# Fitting a helical minibinder to the strands of RelE

A surface that mixes greasy and charged side chains poses a double problem: a binder must displace water from the apolar parts without stranding the charges beside them. This site on the bacterial addiction module toxin RelE was such a surface, with isoleucine and tyrosine among lysines, arginines and an aspartate. All structures and effects on binding described here were computed, and none was measured.

The target: MNVIKKKKLDGYATQHTDAAEQLTSWRKLFEKSDFSDIHAIRAALPTADFADPYTVFNIKGNNYRLITIIHYRPQRVYIKEFFTHAEYDQWNRKRSKRK

The 76-residue starting binder: SKKERRVERLKAQVRYKVALLEHMFEDLEDLVEEYKKDPSKKSKRKVIKLAREIVEHTKELMDLKRQLKEAIKAAQ

Backbone model:
């Protein structure tokens, strides 16, 4: 899949150096893979979650969340946000109130 | 009900396509800047391809919004 704006991941790695290796591993996995849907992603990454309309990945166990949106047909992954666990919980609660 | 479940499914599809469209436009802006810095057949093809996909995506979104409006009316 094509990871759009992958330079965002470099910024996240600079801000959170303990996550840098796993962010690189995540990017390489997606660049070499042709996932057709969320089920294919969960087969490779069982902890991947869906927070409509986003696909969310655990980075460095439960410490971080990488927020993406995936366009399966053209095989594109857009990088939206990178949160600590606490930041993600807050962001997700705010999203639920708006719905 | 089946009618209410259809409304919720269409709402989810609209949310997804709107979020994609936002990111596709941001990507197009970057691809246009890349082309301006380094005009090549490859960078031009990237711009044209994404622009056509944005047009197709927008047409699909407009049709989904029309289906949603009809589904809401039918569920009333």
């Amino acid at each position: 899949m094509n990871v759009i704006k992958k330079k965002k991941l470099d910024g996240y790695a600079t801000q959170h150096t303990d996550a840098a290796e796993q962010l690189t591993s995540w990017r390489k996995l997606f660049e070499k893979s042709d996932f057709s849907d969320i089920h294919a992603i969960r087969a490779a990454l069982p902890t991947a979650d869906f927070a409509d309309p986003y696909t969310v990945f655990n980075i460095k166990g439960n410490n971080y969340r990488l927020i993406t949106i995936i366009h399966y047909r053209p095989q594109r992954v857009y990088i939206k946000e990178f949160f600590t666990h606490a930041e993600y919980d807050q962001w997700n609660r705010k999203r639920s109130k708006r719905k | 009900s089946k009618k209410e479940r259809r409304v919720e499914r269409l709402k989810a599809q609209v949310r997804y396509k709107v979020a994609l469209l936002e990111h596709m436009f941001e990507d197009l802006e970057d691809l246009v800047e890349e082309y301006k810095k380094d005009p090549s057949k490859k960078s031009k093809r990237k711009v044209i391809k994404l622009a056509r996909e944005i047009v197709e995506h927008t047409k699909e979104l407009m049709d989904l919004k029309r289906q949603l409006k009809e589904a809401i009316k039918a569920a009333q």

Binder helix 1 lay across the target's strand residues I4, I69, H71 and Y78, reaching loop residues D52 and P53 at one end and K5 at the other. Helix 2 offered glutamates to target R73 and R76. Each mutant was made from, and compared with, the best design so far, called the template.

## Around target Y78

Predicted binding by the L50F mutant trailed far behind that of the template. Binder L50, on helix 2, had only grazed target R76, and with phenylalanine there the complex could not be modelled reliably. The rigid ring may have been hard to accommodate, but so faint an original contact did not explain the loss.

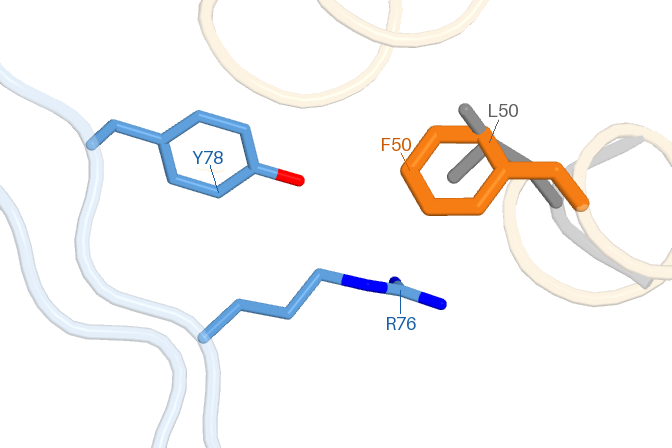
L50F laid onto the earlier design's pose near target R76 and Y78, with the old side chain gray, the new one orange and target residues blue. Dashes in these pictures mark polar contacts in a single prediction; only those that persist from model to model count as bonds in the text.

H23M in helix 1 gave what was predicted to be a far better binder. Methionine packed against the same target residues as histidine: I69, Y78 and K80. Binder A19 gained contact with target I69 and binder E26 a backbone hydrogen bond to target K5, while binder D27 left target Y78. A flexible, apolar chain probably fitted this patch better, and cost less to strip of water, than a polar ring. This mutant became the template.

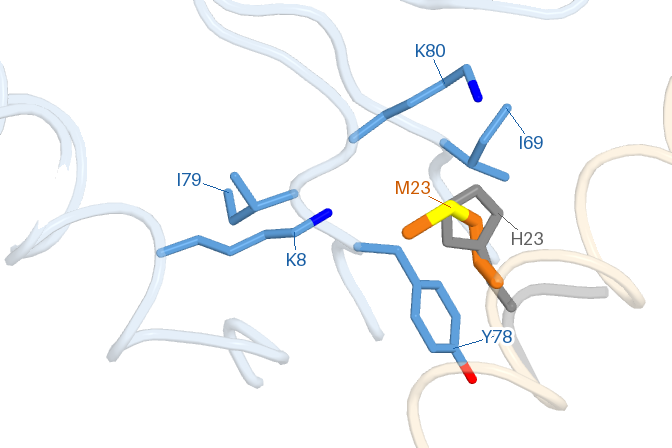
H23M among target K8, I69, Y78, I79 and K80.

## The two ends of helix 1 and the neighbouring helix

R15Q+E26D was predicted to weaken binding greatly. Binder R15 had formed a salt bridge with target D52, whereas neutral glutamine only brushed D52 and P53. At the other end of the contact surface, binder E26 had paired with target K5 and K8, and the shorter aspartate kept only K5. Either lost charge pair could have contributed.

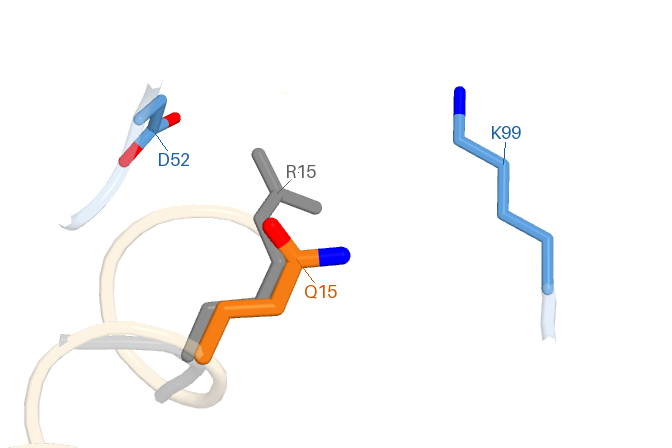
R15Q near target D52 and K99.

L50F, tried again on the M23 template, was detrimental to modelled binding. Here the binder's leucine had no lasting contact, and phenylalanine merely skimmed target R76 and Y78. The extra bulk apparently bought no useful packing, though the contacts did not reveal why it hurt.

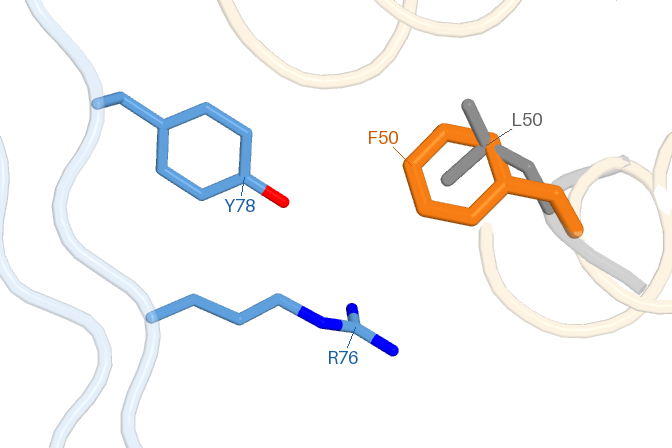
L50F beside target R76 and Y78.

Computed binding by A12T+R15Q fell far short of the template's. Binder position 12 stayed at the fringe of target D52 as either alanine or threonine. Glutamine again gave up the salt bridge to D52, and binder A19 lost its packing on target P53. The missing bridge was a plausible cause, although threonine, which suits helices less well than alanine, may have added to the cost.

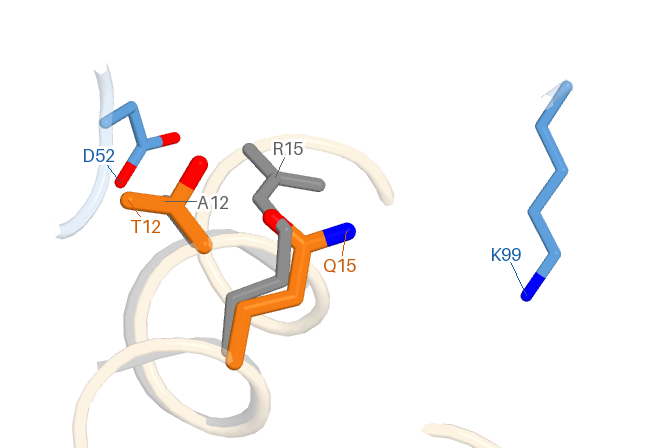
A12T+R15Q near target D52 and K99.

## Helix 1 at the target's D52–P53 loop

Y16M was expected to make a much poorer binder. The binder's tyrosine had packed on target P53 and I69 and hydrogen-bonded to the backbone of target I70. Methionine retained only P53, and farther away binder D27 lost contact with target I4. The replacement that had suited position 23 thus did not suit 16, probably because tyrosine offered both a broad ring and a hydroxyl able to satisfy the target's backbone.

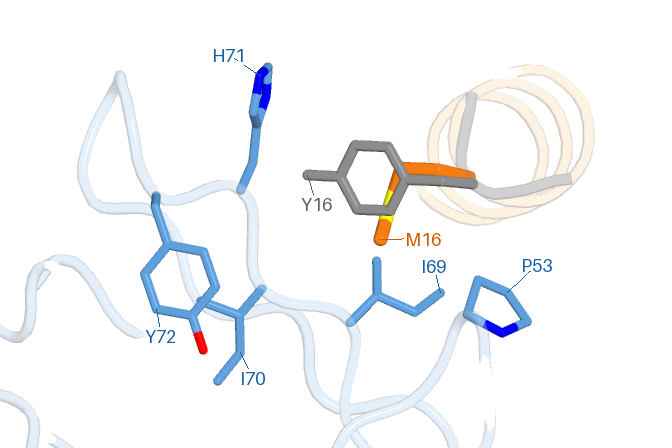
Y16M among target P53, I69, I70, H71 and Y72.

The calculations indicated that R15Q+A19K would sharply weaken binding. No trustworthy arrangement of the complex emerged. In the template, binder A19 had nestled against target P53, Y54 and I69. Lysine would have put a long, charged chain into that apolar niche just as the neighbouring bridge to target D52 disappeared, but the two effects could not be separated.

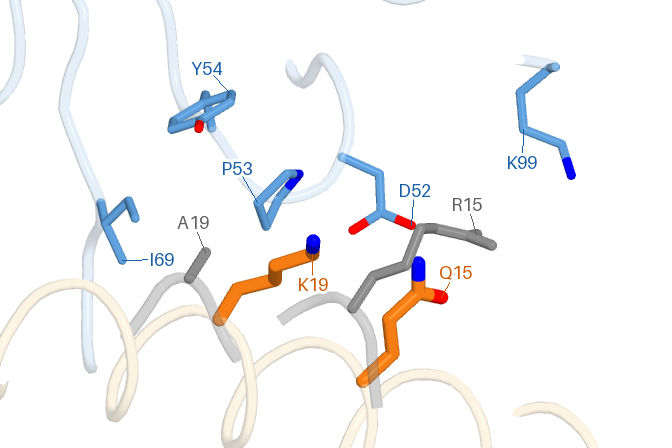
R15Q+A19K near target D52, P53, Y54, I69 and K99.

A19L+E53T was highly detrimental to predicted binding. This mutant also lacked a dependable pose. Leucine kept binder position 19 apolar but may have been too large for alanine's niche. On helix 2, threonine removed the charge with which binder E53 had paired with target R76, an equally possible source of trouble.

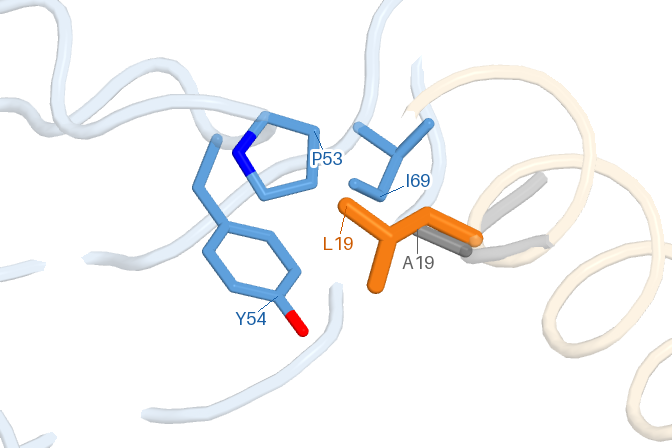
A19L laid onto the earlier design's pose beside target P53, Y54 and I69.

Modelled binding by R15N+E26D lagged behind the template's. The binder's asparagine packed on target P53 in place of arginine's bridge to D52. Aspartate kept its backbone hydrogen bond to target K5 but bridged neither K5 nor K8, and binder A19 lost target I69. The penalty was smaller than with R15Q+E26D, perhaps because packing on the proline offered some compensation.

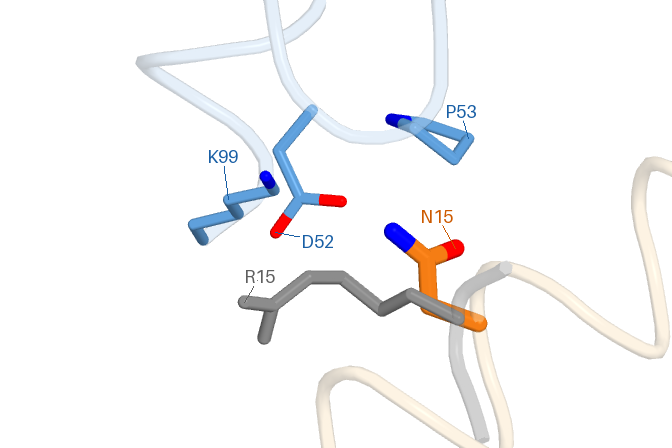
R15N near target D52, P53 and K99.

R15I+A19L yielded a far poorer predicted binder. Isoleucine made no stable contact where arginine had bridged to target D52. Leucine touched target P53 and Y54 but lost I69, while binder M23 lost target K80. That pattern was consistent with a larger residue at 19 propping the helix away from the strands, although position 19 was never changed alone.

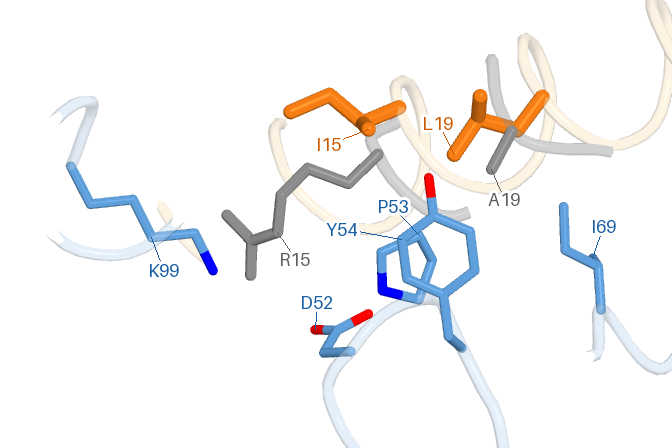
R15I+A19L near target D52, P53, Y54, I69 and K99.

## Helix 2 and the strand edges

Q67K was predicted to leave binding essentially unchanged. Neither glutamine nor lysine at this helix 2 position engaged the target, so the new charge presumably stayed in water. The template was retained.

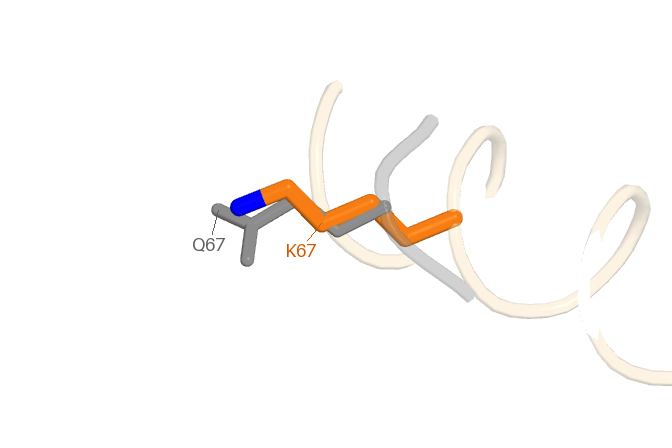
Q67K, with no target residue close enough to be drawn.

For binding to the target, D27H+H57E was computed to be beneficial. On helix 1, D27 had packed on target I4, and histidine reached both I4 and Y78. On helix 2, H57 had scarcely met target H71, whereas glutamate packed against it, hydrogen-bonded to it and formed a salt bridge with target R73. Binder M24 also gained contact with H71 and binder E60 a bridge to R73, while binder E26 lost its backbone hydrogen bond to target K5.

Both replacements made chemical sense, placing a ring beside apolar and aromatic groups and an acid beside an arginine, but neither could be credited alone. The pair joined M23 in the new template.

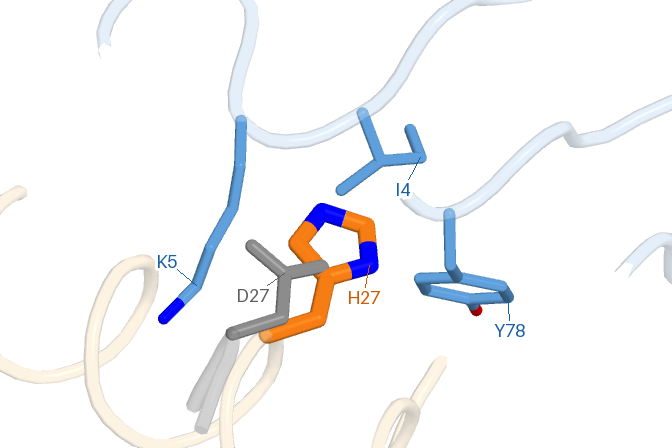
D27H beside target I4, K5 and Y78.

Predicted binding by L50K+E57Q was far below the template's. Binder L50 had lightly touched target R76 and Y78; lysine hydrogen-bonded to Y78 but brought a positive charge close to R76. Glutamine, though shaped like glutamate, lost the bridge to target R73 and the hydrogen bond to H71. Binder M24 also left H71, while binder E26 gained a bridge to target K8. Both replacements made the binder less negative opposite target arginines, a likely reason for the decline.

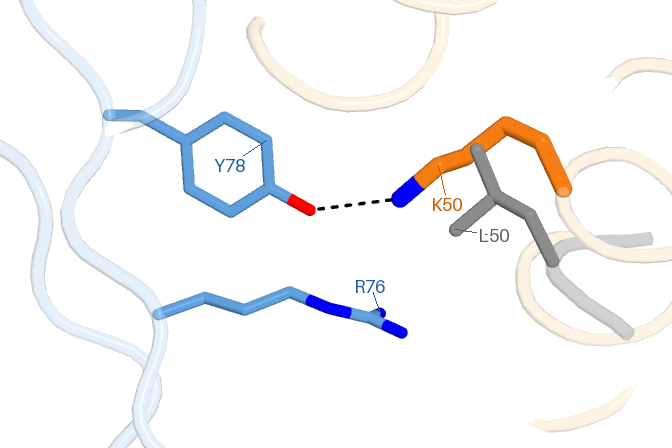
L50K beside target R76 and Y78.

## Around target H71 and I69

L20H produced a much poorer binder in the calculations. Binder L20 had sat at the centre of the interface on target I69, H71 and Y78, and with histidine no convincing complex was obtained. A flat, polar ring probably could not replace leucine's close apolar packing there.

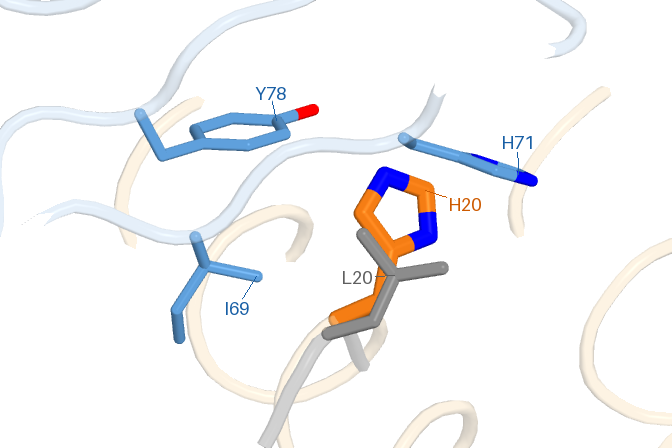
L20H among target I69, H71 and Y78.

E26K+E57Y was predicted to weaken binding. Lysine abandoned the salt bridge that binder E26 had made with target K5. Tyrosine preserved the packing and hydrogen bond to target H71 but could not bridge to R73. Binder D30 gained packing on K5, while binder A19, M24 and E60 lost target I69, H71 and R73, respectively. Keeping a hold on H71 seemingly did not offset the loss of acids on both flanks.

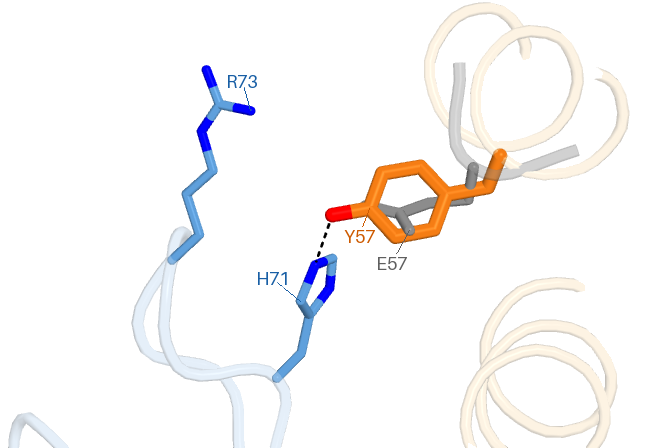
E57Y beside target H71 and R73.

Y16K+E26D was strongly detrimental to computed binding. The binder's lysine packed on target F50 and P53 but lacked tyrosine's hydrogen bond to the backbone of target I70, and binder A19 slipped off target I69. Since aspartate kept the bridge to target K5, the loss of tyrosine was the likelier cause, in agreement with Y16M.

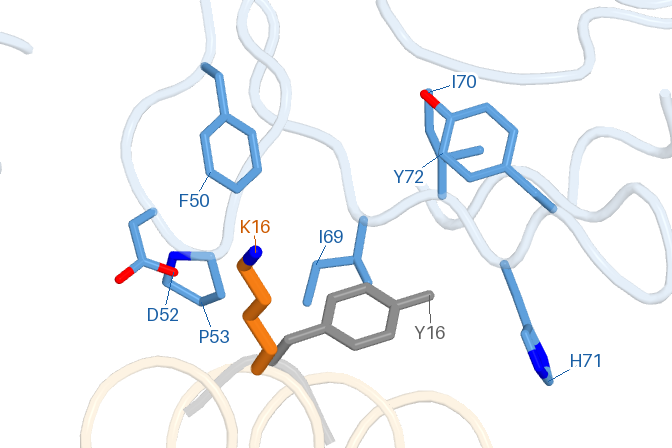
Y16K among target F50, D52, P53, I69, I70, H71 and Y72.

## Outer helix 2 and the Y78 patch

Predicted binding by E70R resembled that of the template. Neither side chain at binder position 70 made sustained contact with the target. Charge reversal thus seemed to matter little away from the interface, and the template stayed as it was.

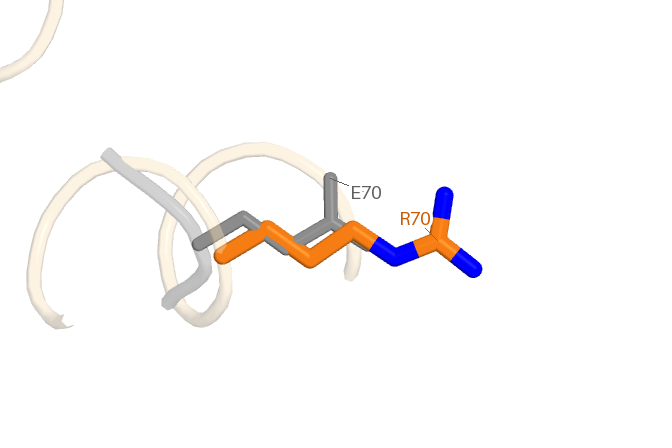
E70R, with no target residue near enough to be shown.

M23K+L50F was expected to bind on a par with the template. Like methionine, the binder's lysine packed on target I69 and Y78. It lost K80 and approached the like charge of target K8, but hydrogen-bonded to the backbone of target I79. Phenylalanine now packed on target R76. Binder A19 gained target Y54, binder E26 lost its bridge to target K5, and binder K49 was no longer near R76.

Lysine's hydrocarbon stem may have stood in for methionine while its tip found a polar partner. Gains and losses could have cancelled, so neither replacement was shown to be neutral alone, and neither was carried forward.

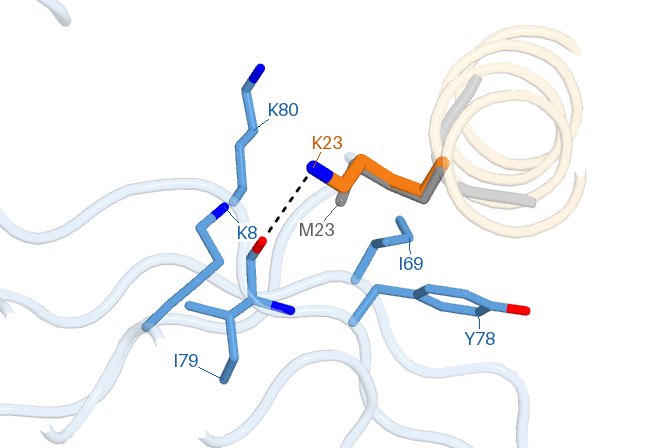
M23K among target K8, I69, Y78, I79 and K80.

## The whole interface

The best design overall was H23M+D27H+H57E. It had a confidently modelled interface and was predicted to bind far better than the starting design.

Its sequence: SKKERRVERLKAQVRYKVALLEMMFEHLEDLVEEYKKDPSKKSKRKVIKLAREIVEETKELMDLKRQLKEAIKAAQ

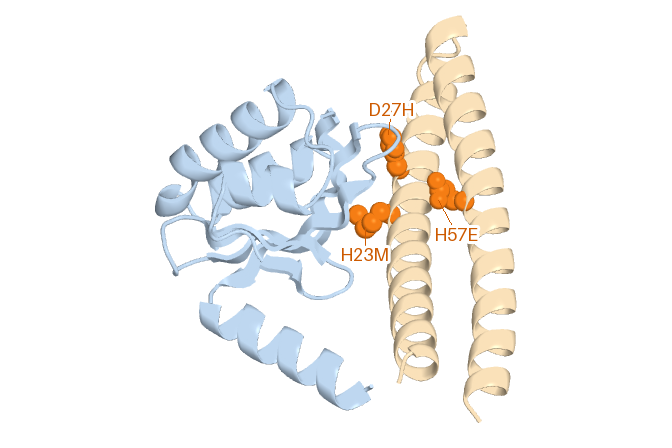
The final complex, with the target pale blue, the binder pale orange and the side chains that differ from the start shown as orange spheres.

The predictions favored an apolar centre on helix 1, laid over target P53, I69, H71 and Y78. The clearest evidence was for tyrosine at binder position 16, bonding to the target's I70 backbone, leucine at 20, and methionine rather than histidine at 23, although lysine there was tolerated alongside F50. Small alanine appeared to suit 19, while M24 and H27 extended the packing across target H71, Y78 and I4.

Around that centre, the predictions favored complementary charges: binder R15 opposite target D52, E26 and D30 opposite target K5, E53 opposite target R76, and E57 and E60 opposite target R73. That support came from modelled contacts and combined replacements, so each residue's share remained uncertain. The changes to avoid were losing the tyrosine at 16, putting a polar ring at 20, introducing phenylalanine alone at 50 and, more tentatively, enlarging 19, removing the paired charges or adding positive charge beside the target's arginines.